Mutating a minibinder against a mycobacterial VOC domain protein

The target is a VOC domain-containing protein from Mycobacterium montefiorense.

Target sequence: MSGTDPARVPIRGWLHIEVVHPDPDAAAKFLCDKLGGEIVERELSATVRALAVGVGCVHVRVTGVVFQLVRPIEGLEPWYSVLKQQGPCVHNVTFNVDGLEDARQVLEAAGAVKVAEMDMPLGGLSETEVNRVYVMDARQQAGIRIEMADVPRWVGGQAP

Starting binder sequence: GKSLREKAKLPPGDEDKFEEIRKIIKKAIKIFKKETGDDTATITSLRVRLTKDNTLYIRISRDD

Structure prediction before any mutation:
Amino acid sequence: MSGTDPARVPIRGWLHIEVVHPDPDAAAKFLCDKLGGEIVERELSATVRALAVGVGCVHVRVTGVVFQLVRPIEGLEPWYSVLKQQGPCVHNVTFNVDGLEDARQVLEAAGAVKVAEMDMPLGGLSETEVNRVYVMDARQQAGIRIEMADVPRWVGGQAP
Amino acid sequence: GKSLREKAKLPPGDEDKFEEIRKIIKKAIKIFKKETGDDTATITSLRVRLTKDNTLYIRISRDD
Repeated sequence: MSGTDPARVPIRGWLHIEVVHPDPDAAAKFLCDKLGGEIVERELSATVRALAVGVGCVHVRVTGVVFQLVRPIEGLEPWYSVLKQQGPCVHNVTFNVDGLEDARQVLEAAGAVKVAEMDMPLGGLSETEVNRVYVMDARQQAGIRIEMADVPRWVGGQAP
Repeated sequence: GKSLREKAKLPPGDEDKFEEIRKIIKKAIKIFKKETGDDTATITSLRVRLTKDNTLYIRISRDD
């Protein structure tokens, strides 16, 4: 790291906007019907529909924007309470970072709080590989929660 | 911190197992919350792995 730069999270790319919704298929249909969305598979969720936070999530691309539509498992926080208390909504924005633990430390030093972590078989990986993700609450700093994964094979907000 | 480890065997076959996996994880979360007495506010770490022989491993933990 250059000695002149402030600490910064190295971003490889953007993965998706993550939405909590009680009926992801209905939300996907709305995006496809009204905004011309296309249901897409991506490496993070390739096994995929499989074992994301909500198990059986749906991804829809609208132009360059990918939405991950998730029905949270009852009791799995913070996703479940956000849906229950606020109704269907954007939960977080998810980035592909280079160096997950360093990224967490940079965001924590800036005041964000880790509110979840998961090890799951995400995107492009075999059923037996796991990927650590962190959810950082940066609502005070930037108005959003930030989810971070470290997936070198996946770049940008588009499926490969 | 507190943790719970569970495993469950899923039936063989290639049909979609998502709802069965969801039920198993939901049950594990319920057990974890009952055993810790914490229904709401604690960070929950969830780790899930599905093996080739259809065994689902679940670990739930709480940061204290």

Every structure and outcome here is computed, so each answer rests on prediction rather than laboratory measurement.

Does mutating the binder's Glu19 to Trp, Arg22 to Asp, Ser45 to His and Leu46 to Lys disrupt its association with the target?

Prediction: Yes, severely, so the starting design remains the running best. In that design, helix residue Glu19 forms a salt bridge with target Arg71, Arg22 hydrogen-bonds to the target backbone at Gly54 and Arg71, and strand residue Leu46 rests against target Leu76 and Met118. Putting a charge in that greasy spot may be costly, but the candidate cannot be placed reliably, so its own contacts are unknown.

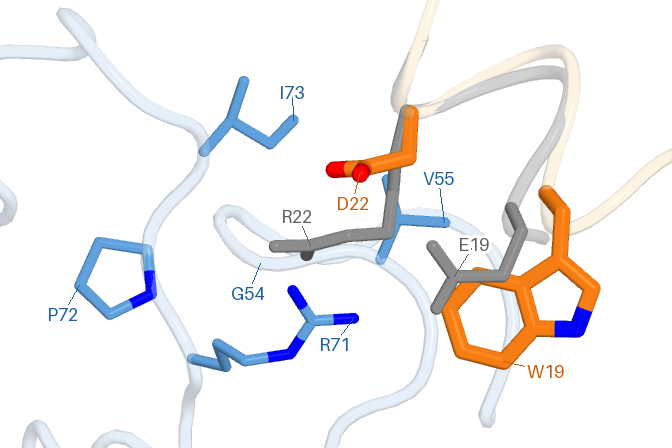
Binder Arg22 to Asp and Glu19 to Trp, overlaid on the earlier pose, with old side chains gray, new ones orange and target residues, including Gly54 and Arg71, blue. Only one of the repeated predictions is pictured each time, with dashes for its possible hydrogen bonds; a bond that most other predictions lack is treated as absent in the text.

Would Glu19 to Asp, Ile21 to Gln, Ile43 to Leu and Ser45 to Asn hurt how this binder sticks?

Prediction: Yes, they should hurt badly. The binder's Ile21 lies against target Val55, and its Ser45 hydrogen-bonds to target Glu117. Polar glutamine may suit valine poorly, though no dependable structure confirms this.

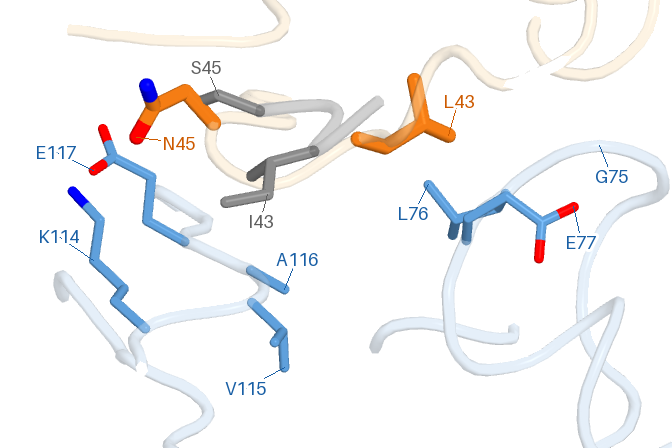
Binder Ile43 to Leu and Ser45 to Asn, overlaid on the earlier pose near target Leu76 and Glu117.

How would you describe the impact on binding of Glu19 to Gln, Lys26 to Arg, Leu50 to Ala and Asp63 to Glu?

Prediction: Strongly negative, most likely. Glutamine lacks the charge that pairs with target Arg71, and alanine has less reach than the leucine touching target Leu51. Either could matter, but the new arrangement is uncertain.

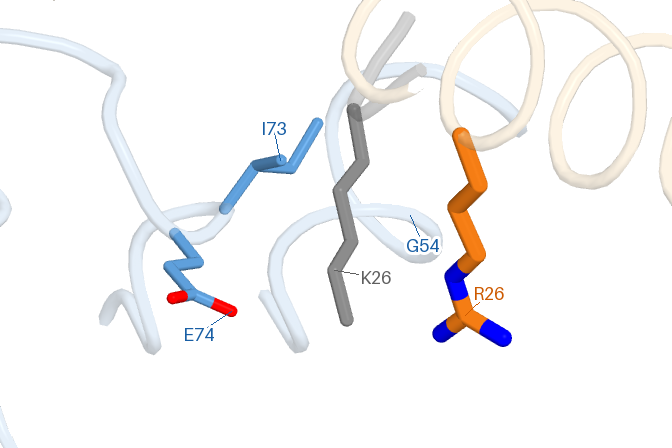
Binder Lys26 to Arg beside target Ile73 and Glu74.

How do Phe18 to Tyr, Lys26 to Arg, Leu50 to Met and Asp63 to Pro alter the binder's interaction with the target?

Prediction: The interaction is greatly diminished. The binder's Phe18 nestles against target Arg49, Ala50, Val55 and Gly56, while its Lys26 pairs with target Glu74. Both replacements are chemically mild, and these contacts do not explain so large a loss.

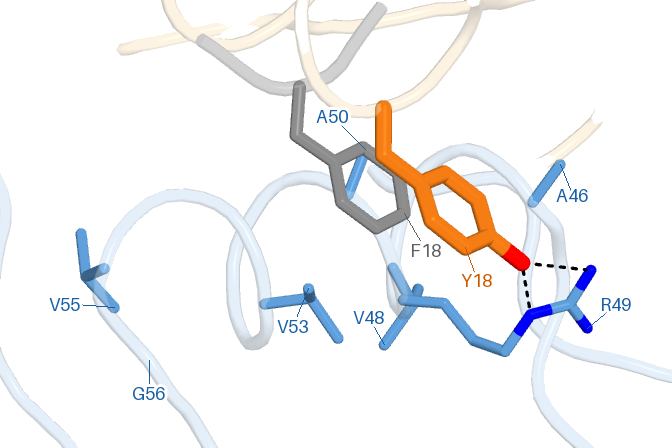
Binder Phe18 to Tyr among target Arg49, Ala50, Val55 and Gly56.

Does changing Phe18 to Tyr, Arg22 to His, Leu46 to Trp and Arg47 to Glu disrupt the binder's association?

Prediction: Yes, association is heavily disrupted. The binder's Arg47 forms a salt bridge with target Asp119, which glutamate would probably repel, and tryptophan may crowd target Leu76 and Met118. Both ideas rest on the starting structure alone.

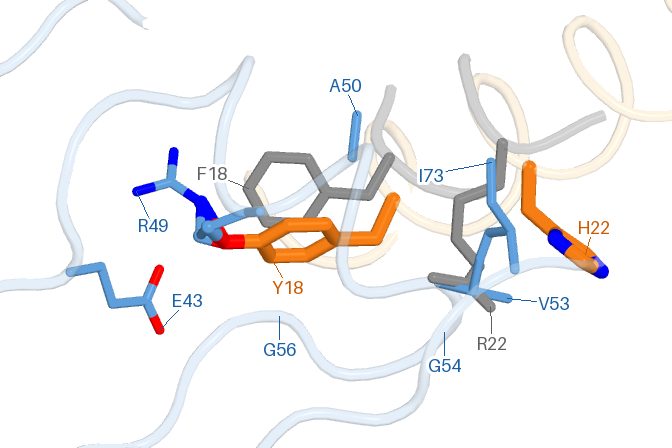
Binder Phe18 to Tyr and Arg22 to His near target Ala50, Gly54 and Ile73.

Would Ile21 to Thr, Arg22 to Tyr, Lys26 to Ile and Val48 to Thr hurt the binder's grip?

Prediction: Yes, a great deal. The helix gives up two positive charges, and tyrosine is unlikely to reproduce arginine's hydrogen bonds to the target backbone. Where this candidate sits is unresolved.

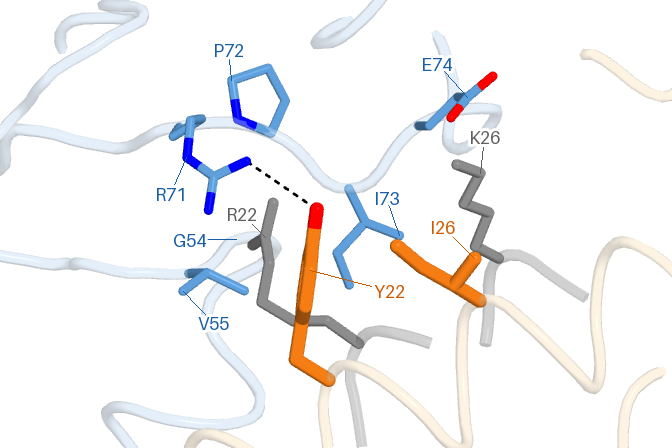
Binder Arg22 to Tyr and Lys26 to Ile beside target Gly54, Arg71 and Glu74.

What impact on binding would you expect from Phe18 to Tyr, Arg22 to Glu, Ile43 to Asp and Arg47 to Ser?

Prediction: Very negative, most likely. Glutamate cannot donate hydrogen bonds to the target backbone as arginine does, and serine cannot form a salt bridge with target Asp119. These are plausible causes, with no trustworthy complex to check them against.

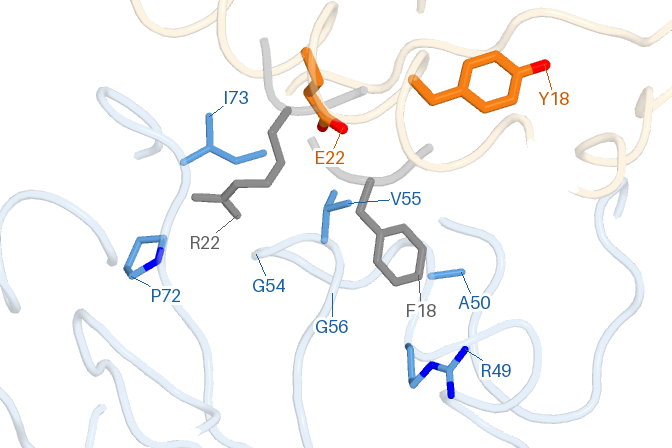
Binder Arg22 to Glu and Phe18 to Tyr, overlaid on the earlier pose near target Gly54, Val55 and Ile73.

How do the binder mutations Ile43 to Val and Leu46 to Met alter the interaction?

Prediction: It is diminished. The binder's loop residue Ile43 only grazes target Lys114 and Val115, while its Leu46 makes backbone hydrogen bonds with target Glu117 and Asp119. Both side chains stay hydrophobic, and the contacts offer no clear explanation.

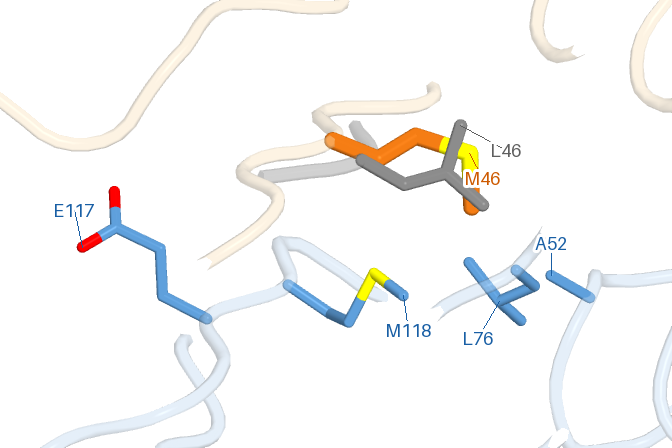
Binder Leu46 to Met near target Leu76, Glu117 and Met118.

Does mutating Ile21 to Leu, Lys26 to Glu, Ile29 to Val and Arg47 to Lys disrupt the binder's association?

Prediction: Yes, association is disrupted. Glutamate replaces the positive partner of target Glu74, and valine shortens a side chain lying on target Gly75 and Leu76. Repulsion or looser packing may follow, though the geometry is uncertain.

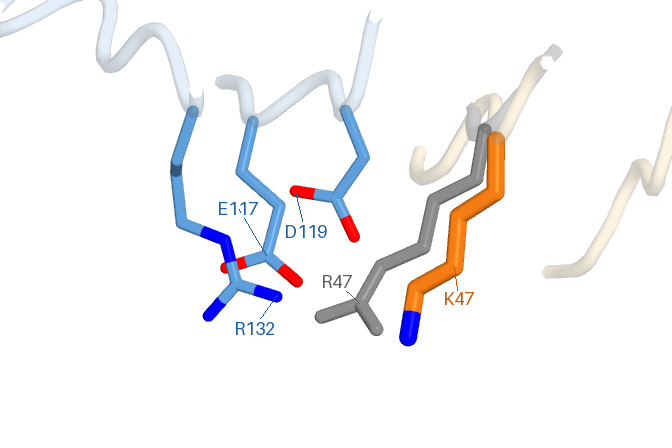
Binder Arg47 to Lys with target Glu117, Asp119 and Arg132.

Would Glu19 to Asp, Thr40 to Ile, Ile43 to Leu and Arg47 to Gln hurt how the binder sticks?

Prediction: Yes, badly, and the starting design is still the running best. The binder's Thr40 has no lasting contact to lose. Likelier suspects are the shorter reach toward target Arg71 and the missing charge beside target Asp119.

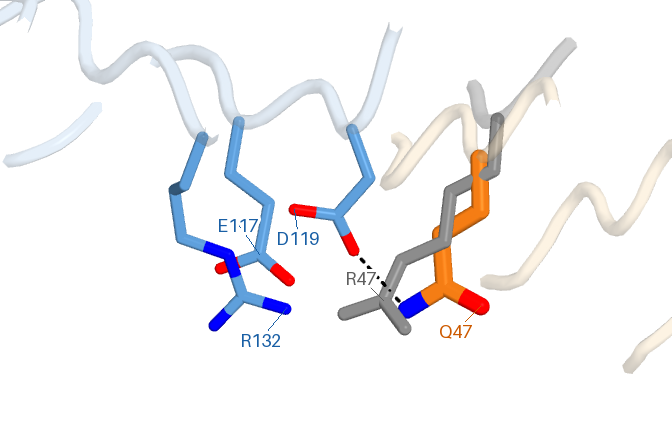
Binder Arg47 to Gln with target Glu117, Asp119 and Arg132.

How would you describe the impact on binding of Lys33 to Arg, Leu46 to Met, Arg47 to Lys and Val48 to Leu?

Prediction: Positive, most likely, and all four enter the running best. On the binder, Arg33 trades a hydrogen bond to target Gly75 for a salt bridge with target Glu74. Leu48 keeps the backbone bond to target Asp119 and adds hydrophobic packing against target Met120 and Pro121. Met46 preserves leucine's contacts, while Lys47 still touches target Asp119 but loses the salt bridge.

The binder also shifts, bringing its Thr42 and Ile43 onto the target loop from Gly75 to Glu77 as its Phe18 and Ile21 lose some packing. Met46 and Lys47 each appear in an earlier losing candidate, which hints that Arg33 or Leu48 supplies the gain, but neither is tested alone.

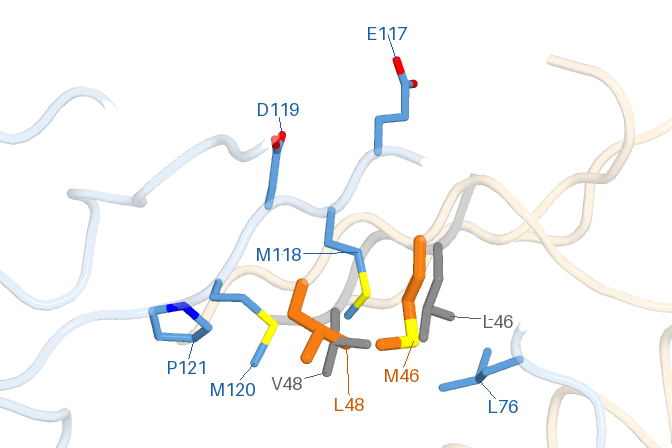
Binder Leu46 to Met and Val48 to Leu near target Leu76, Met118, Met120 and Pro121.

How do Asp14 to Glu, Lys17 to Glu, Arg33 to Asp and Ser45 to Thr alter this binder's interaction?

Prediction: It is sharply diminished. The binder's Asp14 and Lys17 only brush the target, whereas its Arg33 pairs with target Glu74. Aspartate there could turn attraction into repulsion, although no reliable complex emerges.

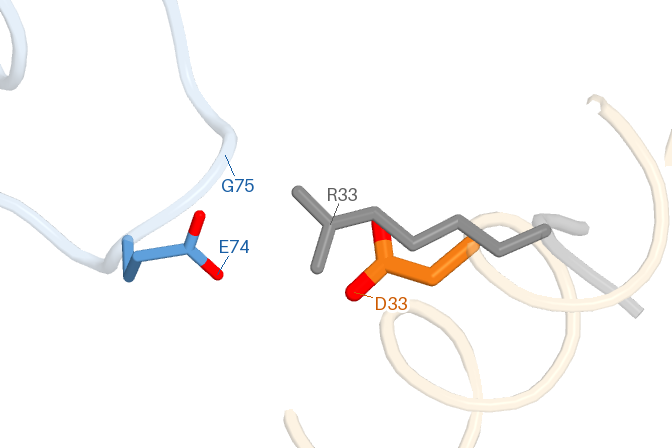
Binder Arg33 to Asp, overlaid on the earlier pose beside target Glu74 and Gly75.

Does changing Ile25 to Met and Met46 to Thr disrupt the binder's association?

Prediction: Yes, severely. The binder's Ile25 leans on target Ile73, and its Met46 on target Leu76 and Met118. Small, polar threonine may leave that patch poorly covered, but either mutation could be responsible.

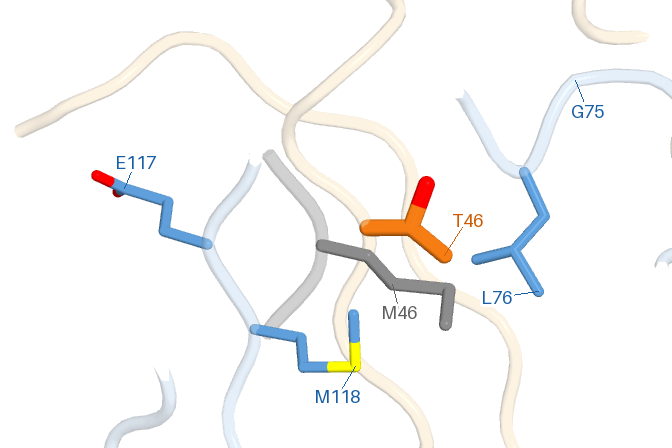
Binder Met46 to Thr near target Leu76 and Met118.

Would Asp16 to Val, Phe18 to Trp, Ile29 to Tyr and Asp64 to His hurt the binder's hold?

Prediction: Yes, they should hurt a lot. The binder's Phe18 sits against target Gly56, and its Ile29 against target Gly75 and Leu76. Bulkier side chains may not fit so near the target backbone, though their placement is unknown.

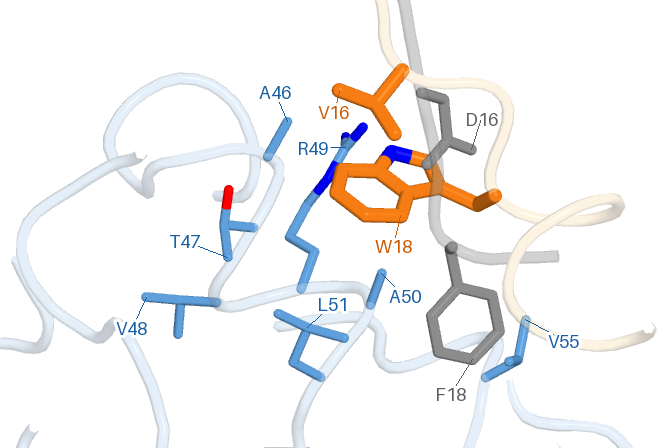
Binder Phe18 to Trp and Asp16 to Val near target Ala46, Ala50 and Val55.

What impact on binding would you expect from Leu10 to Ala, Ile25 to Phe, Ile43 to Leu and Leu48 to Met?

Prediction: Strongly negative, most likely. The binder's Ile43 now bonds through its backbone to target Gly75 and Glu77 and touches target Leu76. All the replacements are nonpolar, so shape may be the problem, there or against target Ile73 and Met120.

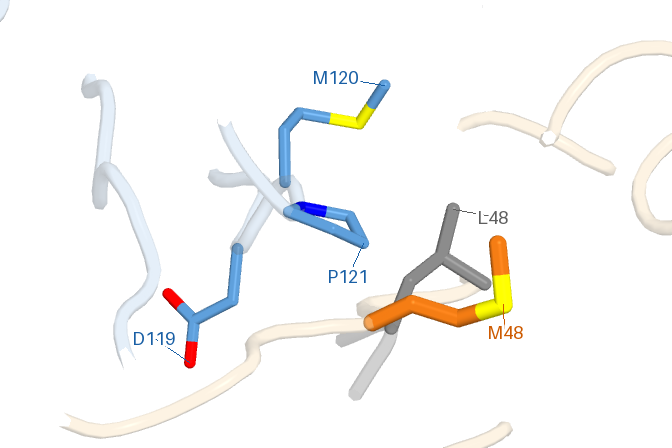
Binder Leu48 to Met, overlaid on the earlier pose beside target Asp119, Met120 and Pro121.

How do Glu15 to Tyr, Phe18 to Gln, Arg33 to Ile and Met46 to Phe alter the binder's interaction?

Prediction: It is greatly diminished. Isoleucine cannot keep the salt bridge with target Glu74, and a rigid ring may fit target Leu76 and Met118 less well than flexible methionine. The new contacts remain unresolved.

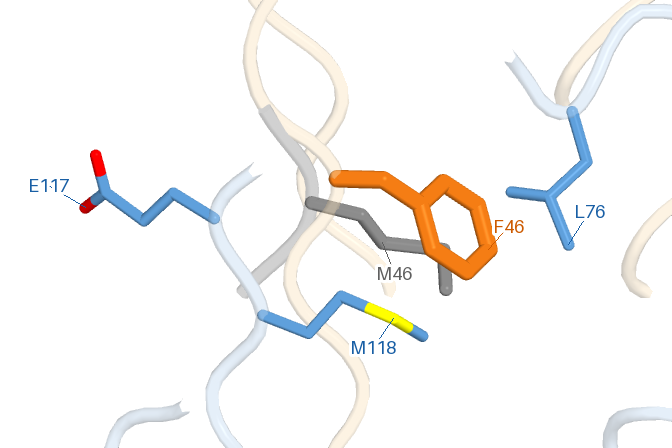
Binder Met46 to Phe near target Leu76, Glu117 and Met118.

Does mutating Phe18 to Gly, Lys26 to Ile, Tyr57 to Phe and Asp63 to Leu disrupt the binder's association?

Prediction: No, association is promoted, and this candidate becomes the running best. The binder's Leu63 settles against target Lys114, Ala116 and Glu117, where aspartate had no stable contact. Its Gly18 and Ile26 only skim the target, giving up packing on target Gly56 and Ile73, and its residue 57 makes no lasting contact in either form.

Elsewhere, binder Ile21, Thr42 and Thr44 gain packing, while binder Ile29 and Met46 part from target Leu76. The new leucine plausibly helps offset the losses, but the credit belongs to the set.

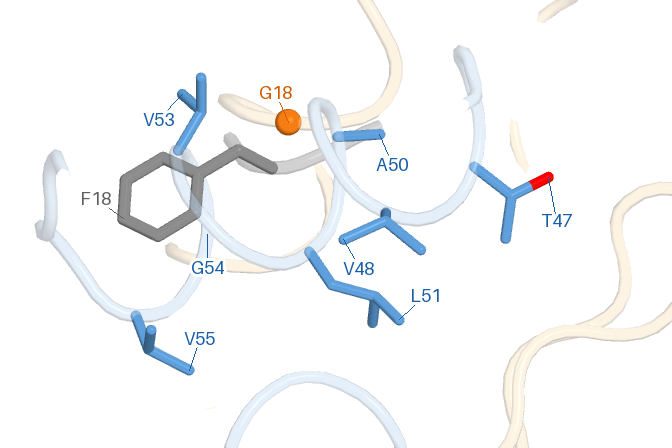
Binder Phe18 to Gly near target Ala50, Val53 and Gly54.

Would Ser45 to Lys and Lys52 to Pro hurt how this binder sticks?

Prediction: No, they should help, actually, and both are kept. The binder's Lys45 lies against target Glu117 without serine's hydrogen bond, and its loop residue 52 has no steady contact before or after. Binder Arg49 gains a salt bridge with target Asp119 and packing on target Val130, while binder Thr44 and Leu63 lose some contact. Lysine may suit this acidic strand, or proline may reshape the binder's loop; the two effects cannot be separated.

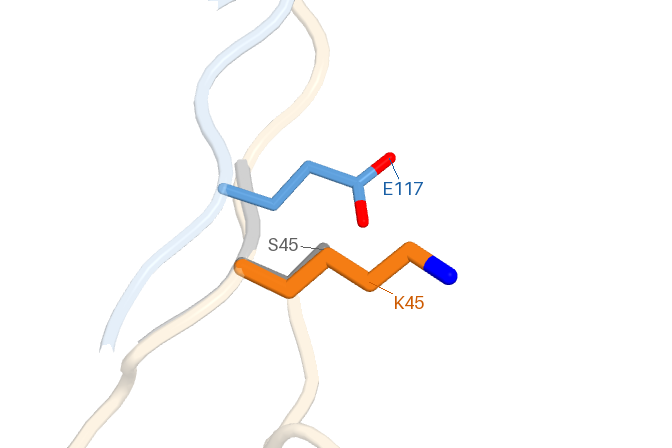
Binder Ser45 to Lys beside target Glu117.

That candidate is the overall best, with a confidently modelled interface and far better predicted binding than the start.

Final binder sequence: GKSLREKAKLPPGDEDKGEEIRKIIIKAIKIFRKETGDDTATITKMKLRLTPDNTLFIRISRLD

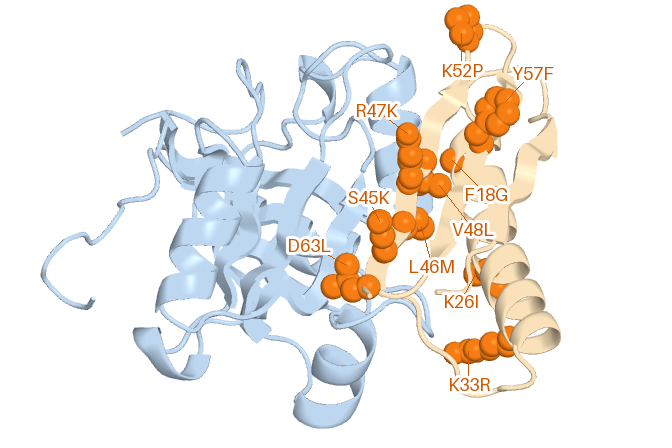
The final complex, with the target pale blue, the binder pale orange and side chains that differ from the start as orange spheres.

So what does this target want from a binder? The predictions favor a strand whose backbone, at binder positions 44, 46 and 48, pairs with target Glu117 and Asp119. Its side chains divide the work: hydrophobic Met46 and Leu48 cover target Met118, Met120 and Leu51, while positive Lys45, Lys47 and Arg49 meet the two acids. Nearby, binder Ile43 holds the target loop around Leu76, and binder Leu63 lies along target Lys114 to Ala116.

On the binder's helix, they favor Arg22 for hydrogen bonds to the target backbone, Arg33 opposite target Glu74, and aliphatic Ile21 and Ile25 against target Leu51 and Ile73. The final design does without a ring at its position 18 or a charge at 26.

The predictions argue against replacing binder Arg22, Ile25 or Ile43, removing the positive charge at 33 or 47, or putting a polar, charged or aromatic side chain at 46. Candidates that replace binder Glu19 also fare poorly, although its salt bridge is absent from the final interface. Since every candidate carries more than one mutation, these preferences are inferred from combinations.